Replacements in a nanobody against a RES domain-containing protein

The target is a RES domain-containing protein from Actinomycetes, and the sequence may be one domain of it.

Target sequence: MVRAPPGTTAWRSAAGDARARLDSGRLRTASNQGIGSGASGPAGVVIVFRHSALGYSFFWEAPEQPAARWHRKSEGPVQYLANTPDGAWAEFLRHEGITEEIDLDGIKRTLWAIDIAEEELAVPRLPETTLHGGQDSYEDCQNEAASLRTAGHTGLSTTSAALMSGAAGGWQTREGLRPGPESDGQVYVLFGSRPEAVAWKVVDEGCPPSEILAVVRHLEI

Starting nanobody, numbered sequentially along the chain: QVQLQESGGGLVQAGGSLRLSCTYSGQTLSLYVMGWFRQAPGKERETVATIITFNGNPQYADAVKGRFTISRDNAKDTVYLEMNSLKPEDTAVYYCASVDILRPRRRWDNWGQGTQVTVSS

The predicted pose of the binder on its target:
């Protein structure tokens, strides 16, 4: 998981909406298209989750960014988001190689909920073993992301490499937040800057629940 | 344990207005998605409106769009449903419910006991 550099304030969007941080109603989604059970709302709005270090912005906005599964060094900024808070923790724990409950006690991170405009996010054309693989799969993922970038896509959406199948259950983020059936984790990878992005700080100093360790696809060796 | 209590129901003429309240006791409201639901006799319970408490963003069922407004007051741990231009078909028991944003489950976690709304023609 990547960190935003100091001095960038994430919820300080171009809309000047400091009120959007914790209790904003500033963006009424055009979600009044709903049909029962919270399925209403406009197409194209997804609420996604990301952790940051304490005191950091919700997105990485610096031009230099360490490489990760879907980008090489100097291809930033690239943002990594999950469809559930547990999914965001799973990505962090896998990336940091944290496998033991005793190592959780010192972790404190800010949990952000972020509205992302539904854009045509590509689906990578890679085998599941590559999508869920360890670091030896990163070159293939990075090549696919580069091809998608060249084709004009602004990001991608795919299954989480970090959460075991079915472990993202009980949550839907498309067209609002609502309870839903058990499902696989989704990750969203955004290429380039999102200066209009709006985020809310859900938890100032969050700690991963120990139950998540059992459902993370931990990196081997 | 989390408790939800609805109030504000009653009898009203068609075209009238009511405001329902759902008071939440327990943890801070800002960590929940809250919803209003209704059930008429012999019908399935249906979603009326939901609100994400950390940002105030609402969603509405088509049948109530433009007539009902969901809102929240996080300082009072209360969610409201302002119902205007009421119709006889809005007659139902209205329930509020919540789901924890941090640890969601497959269904709404907690339910109030409901408040009756009756709209006379």
């Amino acid at each position: 998981m990547v960190r935003a550099p100091p001095g960038t304030t994430a919820w300080r969007s171009a809309a000047g909406d400091a009120r959007a941080r914790l209790d904003s109603g500033r963006l009424r989604t055009a979600s009044n298209q709903g049909i029962g059970s919270g399925a209403s709302g406009p197409a194209g709005v997804v609420i996604v989750f990301r952790h940051s270090a304490l005191g950091y912005s919700f997105f990485w906005e610096a031009p230099e960014q360490p490489a990760a599964r879907w980008h090489r060094k100097s291809e930033g900024p690239v943002q990594y988001l999950a469809n559930t808070p547990d999914g965001a923790w799973a990505e962090f724990l896998r990336h940091e190689g944290i496998t033991e409950e005793i190592d959780l006690d010192g972790i404190k991170r800010t949990l952000w909920a972020i509205d992302i405009a539904e854009e045509e996010l590509a689906v990578p054309r890679l085998p599941e073993t590559t999508l869920h693989g360890g670091q030896d799969s990163y070159e293939d993922c990075q090549n696919e992301a580069a091809s998608l970038r060249t084709a004009g896509h602004t990001g991608l959406s795919t299954t989480s490499a970090a959460l075991m199948s079915g472990a993202a259950g009980g949550w839907q983020t498309r067209e609002g937040l609502r309870p839903g059936p058990e499902s696989d984790g989704q990750v969203y990878v955004l290429f380039g800057s999102r200066p209009e992005a709006v985020a809310w700080k859900v938890v100032d100093e969050g700690c991963p629940p120990s139950e998540i360790l059992a459902v993370v696809r931990h990196l081997e060796i | 344990q989390v408790q939800l209590q609805e109030s504000g129901g009653g009898l009203v003429q068609a075209g009238g207005s009511l405001r329902l309240s759902c008071t939440y006791s327990g943890q801070t409201l800002s960590l929940y998605v809250m919803g209003w639901f209704r059930q008429a006799p012999g019908k399935e319970r249906e979603t009326v409106a939901t609100i994400i408490t950390f940002n105030g963003n609402p969603q509405y069922a088509d049948a109530v769009k433009g007539r009902f407004t969901i809102s929240r007051d996080n300082a009072k741990d209360t969610v409201y449903l302002e119902m205007n231009s009421l119709k006889p078909e809005d007659t139902a028991v209205y329930y509020c419910a919540s789901v924890d944003i941090l640890r969601p489950r497959r269904r709404w976690d907690n339910w109030g006991q409901g408040t009756q709304v009756t709209v006379s023609s």

Structures and effects alike are computed, not measured: each effect comes from comparing how a structure prediction model rates the interfaces.

The first design makes two replacements in the nanobody's third CDR loop, arginine 105 to tyrosine and arginine 107 to phenylalanine. It underperforms the starting nanobody in silico, so the start remains the current lead. Arg105 only grazes the target's Gly170, Pro179 and Gly180, and Arg107 only grazes Pro179. In the new model Tyr105 brushes Gly169 and Gly170, while Phe107 has no lasting contact and the whole pose shifts. A likely reason is that two added aromatic rings find no pocket to fill here, though the pair cannot be separated.

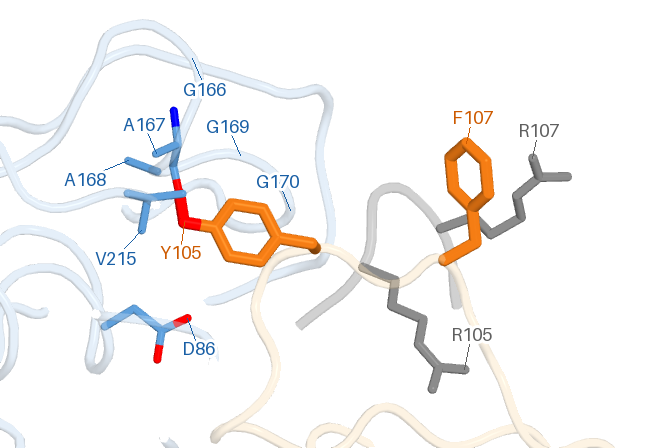
Close-up of arginine 105 to tyrosine and arginine 107 to phenylalanine, with the old side chains gray, the new ones orange and target residues including Asp86, Gly169 and Gly170 blue. In every panel, a dashed line is a polar contact in that particular model; the text goes by what most predictions agree on, which may be fewer bonds.

The next design combines glycine 56 to asparagine and asparagine 57 to phenylalanine in the second CDR loop with leucine 102 to methionine and arginine 105 to lysine in the third. The combination is predicted to be strongly harmful, and the current lead stays. In the lead, Leu102 lies against the target's Val203, a strand residue; Arg105 makes only light contact, and positions 56 and 57 make no steady contact. The variant's placement is too uncertain to read new contacts from, and with four replacements at once the blame cannot be assigned.

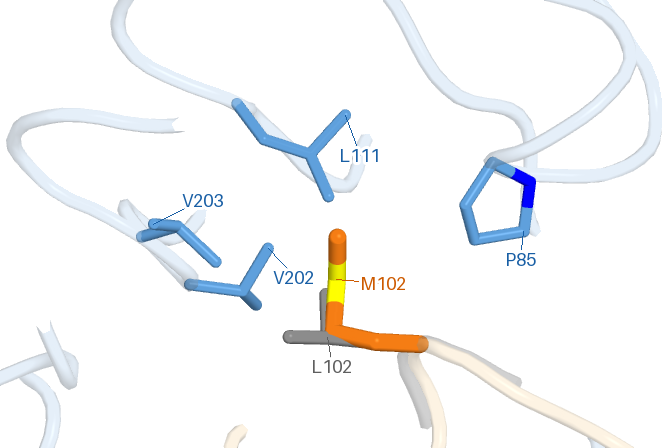
Close-up of leucine 102 to methionine, with Pro85, Leu111, Val202 and Val203 of the target.

Two neighbors in the third loop change next: leucine 102 to methionine and arginine 103 to asparagine. This design is expected to reduce affinity severely, and it is set aside. Arg103 in the lead forms salt bridges with the target's Asp86 and Glu211 and also touches Pro209. Asparagine is shorter and uncharged, so it cannot replace those salt bridges, which may contribute to the loss. The model gives no dependable position for either new side chain, and the methionine could also be responsible.

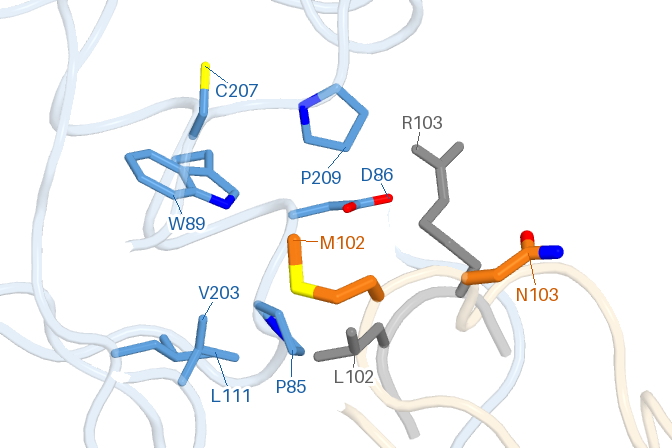
Close-up of leucine 102 to methionine and arginine 103 to asparagine, with target residues including Asp86, Val203 and Pro209.

Another adjacent pair follows, isoleucine 101 to lysine with leucine 102 to phenylalanine. The predicted effect is strongly negative, leaving the current lead in place. Ile101 sits against the target's Phe49 and Leu102 against Val203, both nonpolar surfaces. Lysine brings a positive charge to the first of these, a plausible cost, while phenylalanine stays nonpolar but is larger than leucine. No reliable pose shows how either is accommodated, and their effects cannot be told apart.

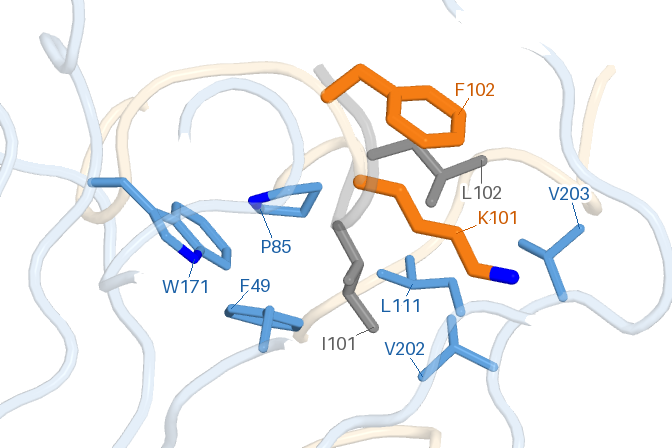
Close-up of isoleucine 101 to lysine and leucine 102 to phenylalanine, the variant laid onto the earlier design's pose, with target residues including Phe49, Trp171 and Val203.

A single replacement comes next, proline 104 to phenylalanine, also in the third loop. It is predicted to be harmful, and the current lead is kept. Pro104 rests on the target's Trp171. Phe104 instead reaches Asp86, Glu211, Ile212 and Val215, and the pose moves with it. Phe54 gains a hydrogen bond from its own backbone to Trp200 but loses its contact with Val202, while Ile101 and Leu102 gain contact with Val202. The likely problem is bulk: the large ring takes the place of a compact proline and the loop resettles less favorably.

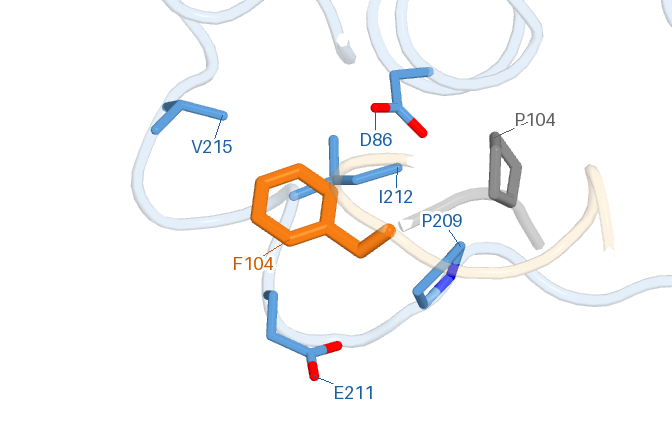
Close-up of proline 104 to phenylalanine, the old binder laid onto the new pose, with Asp86, Pro209, Glu211, Ile212 and Val215 of the target.

Leucine 102 to methionine now appears on its own. It is predicted to be severely damaging even alone, so the lead is unchanged. This single change is therefore enough to cause a large predicted loss, which bears on the two earlier designs that contained it. Methionine is also nonpolar, so polarity is not the explanation. Leucine's contact with the target's Val203 may depend on its compact, branched shape, but the new pose is too unsure to confirm that.

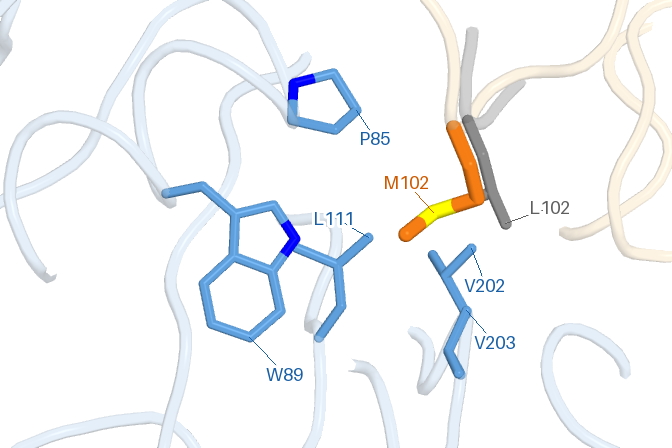
Close-up of leucine 102 to methionine alone, with Pro85, Trp89, Leu111, Val202 and Val203 of the target.

The same position is then tested with leucine 102 to tryptophan. This design underperforms by a wide margin in silico, and the current lead stands. Tryptophan is nonpolar over most of its surface but far larger than leucine, and it may simply be too big for the space beside the target's Val203. Again, the model settles on no trustworthy placement.

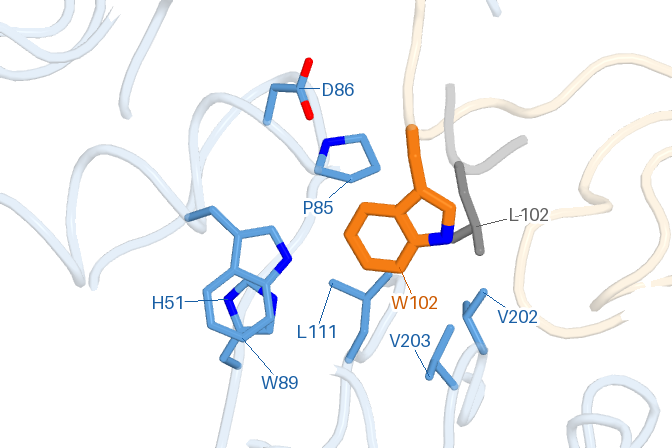
Close-up of leucine 102 to tryptophan, with target residues including Pro85, Leu111, Val202 and Val203.

Farther along the third loop, arginine 106 to glycine is made alone. It is predicted to be advantageous, and this design becomes the current lead. Arg106 lies against the target's Pro181 and Glu182; Gly106 gives up both and only skims Gly170, Pro179 and Gly180. Lost contacts cannot explain a gain. One possible inference is that glycine, small and flexible, lets the loop settle better as the pose shifts.

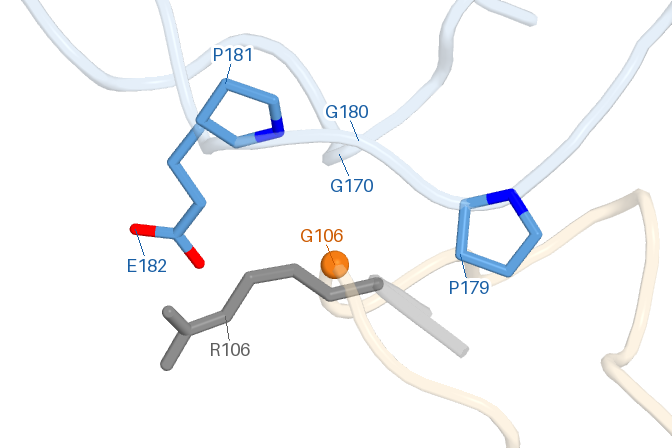
Close-up of arginine 106 to glycine, with Gly170, Pro179, Gly180, Pro181 and Glu182 of the target.

On that background, phenylalanine 54 to methionine in the second loop is paired with valine 99 to glutamine in the third. The pair is expected to reduce affinity greatly, and the lead holds. Phe54 is in contact with the target's Ala113, Leu177, Trp200 and Val202, and Val99 with Trp171 and Pro179. The design removes an aromatic ring from one nonpolar site and puts a polar side chain in the other; either could hurt, and the uncertain pose does not say which.

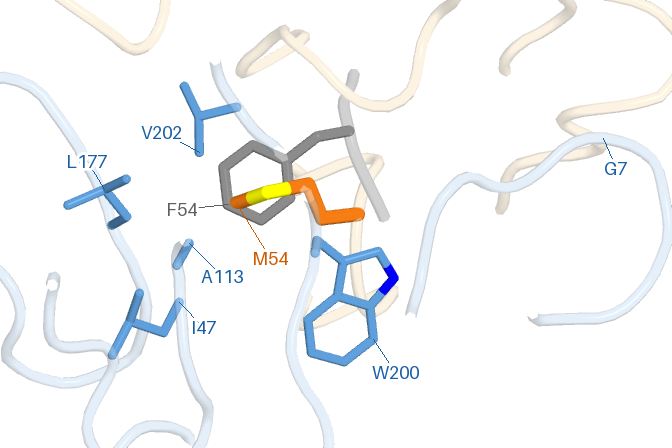
Close-up of phenylalanine 54 to methionine, with target residues including Ala113, Leu177, Trp200 and Val202.

Proline 104 to phenylalanine returns, now with glutamine 59 to asparagine in the second loop. It is predicted to be highly damaging, and the current lead stays put. The contacts alone would not suggest this. Asn59 keeps the hydrogen bond to the backbone of the target's Glu175 and adds one to Arg178, while Phe104 covers Gly170, Trp171, Arg178 and Pro179, where Pro104 met Gly169 and Trp171. More contact does not mean a better interface, and the cause remains unclear.

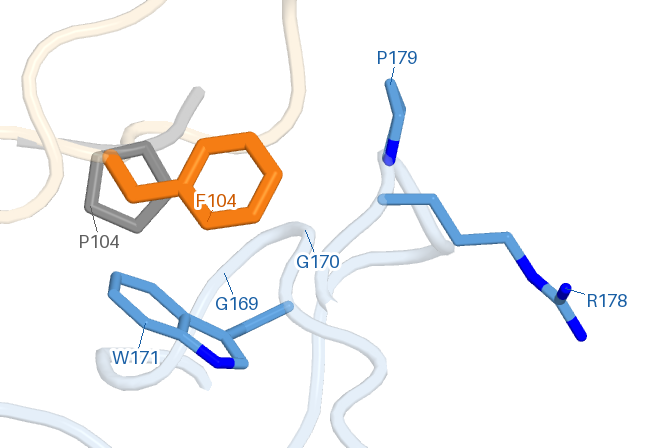
Close-up of proline 104 to phenylalanine, with Gly169, Gly170, Trp171, Arg178 and Pro179 of the target.

Four replacements come together next: serine 30 to asparagine and leucine 31 to serine in the first loop, valine 99 to tyrosine and arginine 107 to lysine in the third. The design outperforms the lead in silico and takes its place. Asn30 gains hydrogen bonds to the backbone of the target's Lys201 and Val202, where Ser30 had no steady contact. Ser31 gives up most of leucine's contact with Val202. Tyr99 keeps Trp171 and Pro179, adds Arg178, and hydrogen-bonds to the backbone of Gly170. Lys107 has no steady contact. The new polar and aromatic contacts plausibly help, but no single replacement can be credited.

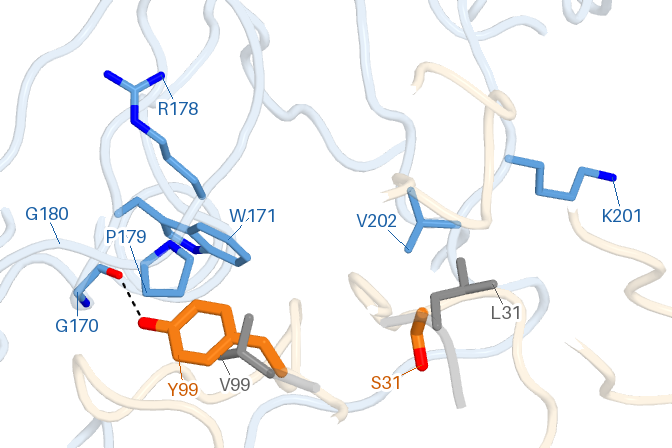
Close-up of valine 99 to tyrosine and leucine 31 to serine, with target residues including Gly170, Trp171, Arg178 and Val202.

Tyrosine 99 to glycine and isoleucine 101 to proline are tried together in the third loop. The predicted effect is strongly negative, and the lead is retained. Glycine has no side chain to replace Tyr99's contacts with the target's Trp171, Arg178 and Pro179. Ile101 now touches Phe49, Trp171 and Leu177, and proline is a smaller, more rigid substitute. Losing side-chain surface at both sites may explain the drop, although the variant's pose is unreliable.

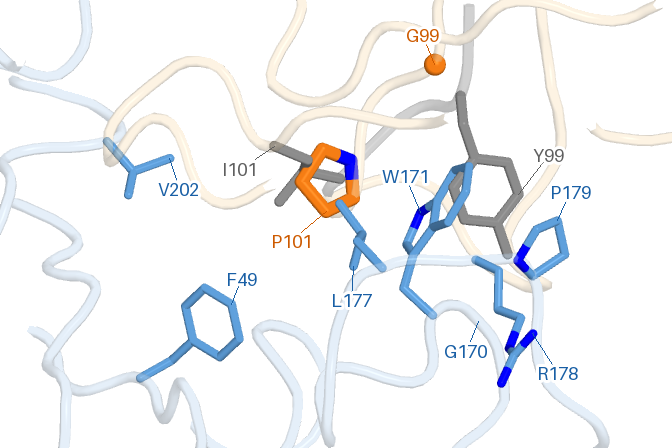
Close-up of isoleucine 101 to proline and tyrosine 99 to glycine, with target residues including Phe49, Gly170, Trp171 and Leu177.

The next design replaces phenylalanine 54 with asparagine and aspartate 100 with serine. It is predicted to be very harmful, so nothing is carried forward. Phe54 touches the target's Ile47, Ala113, Leu177, Trp200 and Val202; Asn54 holds none of them. Position 100 only grazes Trp171 before and after. The pose shifts, Asn57 takes up contact with Trp200 as Asn55 loses it, and Arg103 leaves Asp86. The lost aromatic contact at 54 is the likeliest cause, though aspartate 100 changed too.

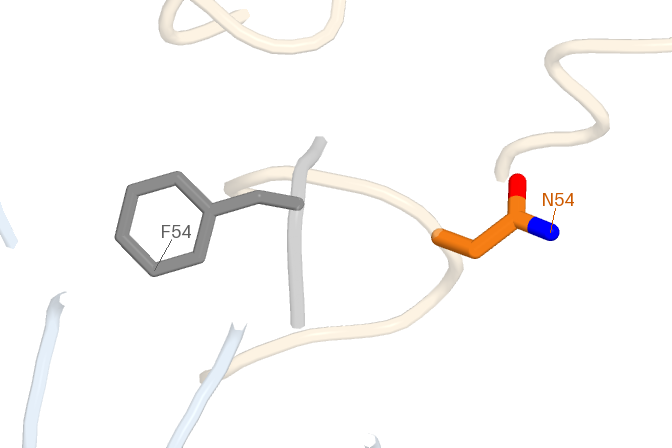
Close-up of phenylalanine 54 to asparagine, the old binder laid onto the new pose, with no target residue close enough to be drawn.

Aspartate 100 to phenylalanine is combined with glycine 106 to leucine. The design is predicted to be harmful, and the current lead remains. Phe100 makes no steady contact, whereas Leu106 reaches the target's Pro181. Ile52 gains Gly176, and Arg103 loses Pro209. Two bulkier nonpolar side chains may unsettle the loop more than the one new contact repays, but their shares are unknown.

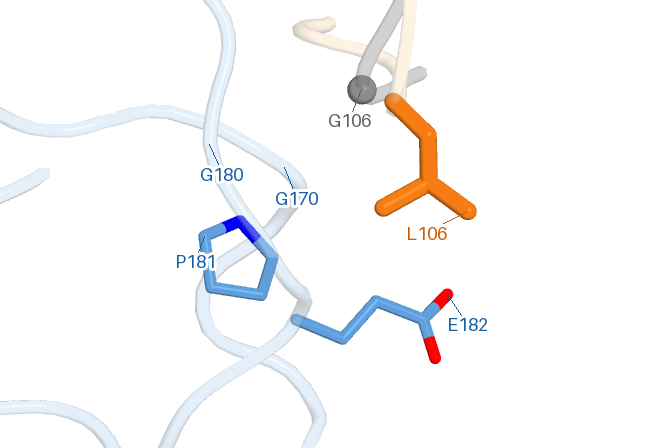
Close-up of glycine 106 to leucine, with Gly170, Gly180, Pro181 and Glu182 of the target.

Threonine 28 to isoleucine, in the first loop, accompanies proline 58 to threonine in the second. Together they are predicted to be helpful, and this design becomes the current lead. Neither new side chain has a steady contact; Pro58 had only skimmed the target's Ser40. The pose shifts, Asn30 gains contact with Val202, and Arg103 loses its salt bridge to Asp86 and its contact with Pro209. These changes do not explain the gain.

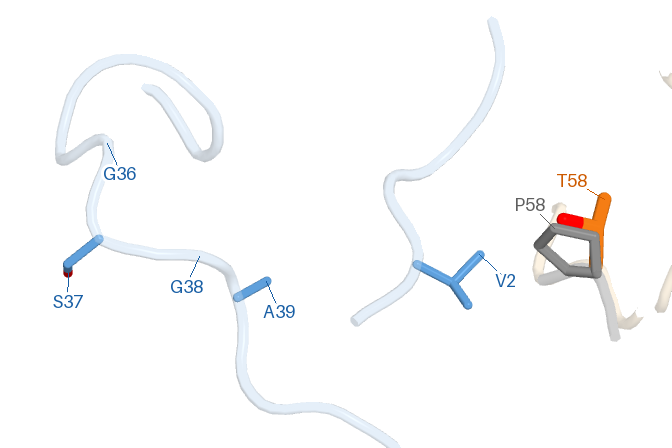
Close-up of proline 58 to threonine, with Val2, Gly36, Ser37, Gly38 and Ala39 of the target.

Two arginines enter next, from glutamine 59 to arginine and tyrosine 99 to arginine. The design is expected to reduce affinity drastically, and the lead is kept. Gln59 now only brushes the target's Glu175 and Gly176, while Tyr99 lies against Arg178 and Pro179. An arginine at 99 would bring like charge toward Arg178, a plausible penalty, but the pose is not dependable and the two changes are not separated.

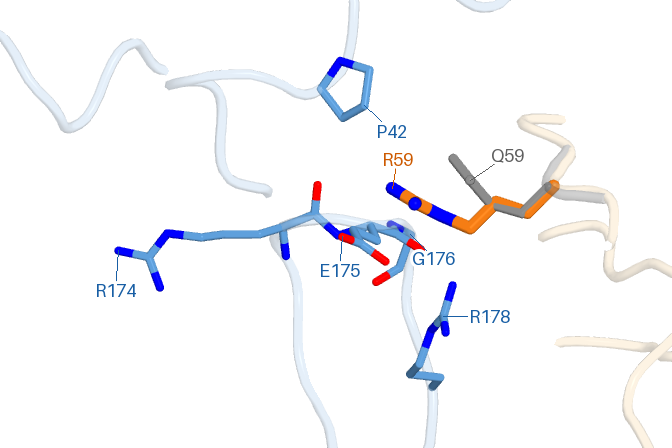
Close-up of glutamine 59 to arginine, the variant laid onto the earlier design's pose, with target residues including Glu175, Gly176 and Arg178.

The last design carries four replacements: glycine 56 to threonine, tyrosine 99 to leucine, isoleucine 101 to proline and glycine 106 to threonine. It falls far short of the lead in silico and is not adopted. Leucine is nonpolar but lacks tyrosine's aromatic ring, and proline again replaces the isoleucine that meets the target's Phe49, Trp171 and Leu177. Those losses may matter most, since Gly56 has no steady contact and Gly106 only a light one, but the uncertain pose cannot settle it.

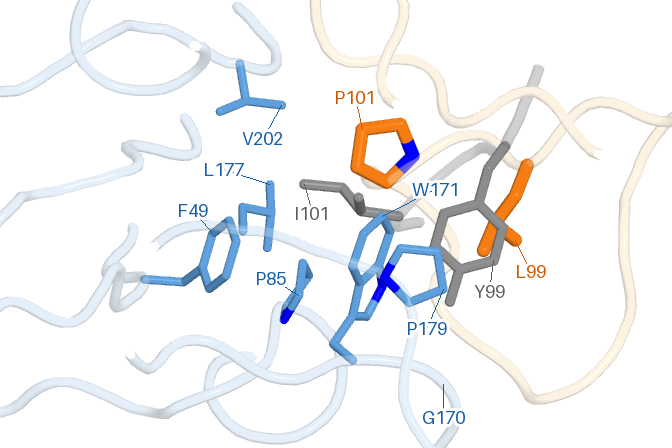
Close-up of isoleucine 101 to proline and tyrosine 99 to leucine, with target residues including Phe49, Trp171, Leu177 and Pro179.

The best design overall is therefore the one that added isoleucine 28 and threonine 58 to the earlier gains, and it is predicted to be far better than the starting nanobody.

Best nanobody: QVQLQESGGGLVQAGGSLRLSCTYSGQILNSYVMGWFRQAPGKERETVATIITFNGNTQYADAVKGRFTISRDNAKDTVYLEMNSLKPEDTAVYYCASYDILRPRGKWDNWGQGTQVTVSS

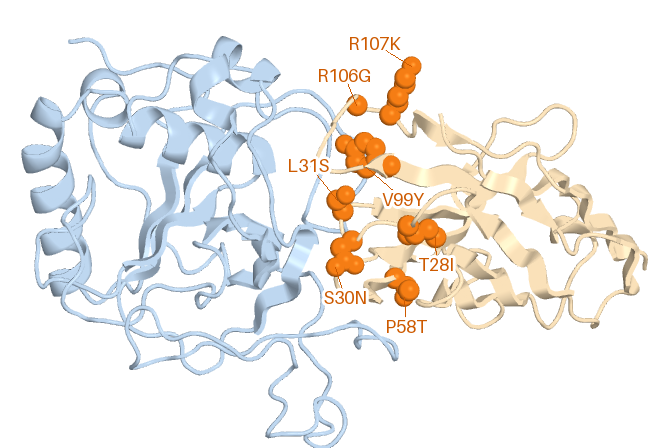
The whole complex, with the target pale blue, the binder pale orange and the side chains that differ from the start shown as orange spheres.

What this target wants, as far as the predictions favor anything, is a nonpolar core with a few well-placed polar contacts. Leucine at 102, against the target's Pro85 and Val203, has the clearest support: methionine and tryptophan each fail badly alone, and phenylalanine fails in company. Proline at 104, beside Gly170 and Trp171, is also favored, since phenylalanine is harmful alone and again in a pair. Phenylalanine at 54 fills the site formed by Ile47, Ala113, Leu177, Trp200 and Val202, and isoleucine at 101 meets Phe49, Trp171 and Leu177; every replacement tried at either fails, though always alongside another change.

At 99, an aromatic tyrosine against Arg178 and Pro179 looks suitable, while glutamine, glycine, arginine and leucine all appear in losing combinations. Asparagine at 30 offers a hydrogen bond to the backbone of Lys201, but it arrived with other changes. Glycine at 106 is favored over arginine by a direct comparison, and leucine or threonine there brings no gain in the mixtures tried. The salt bridge from Arg103 to Asp86 seems dispensable, since it is absent from the best design. The predictions advise against resizing leucine 102, putting bulk at 104, or placing charge at 99 or 101, and against judging a design by its number of contacts alone.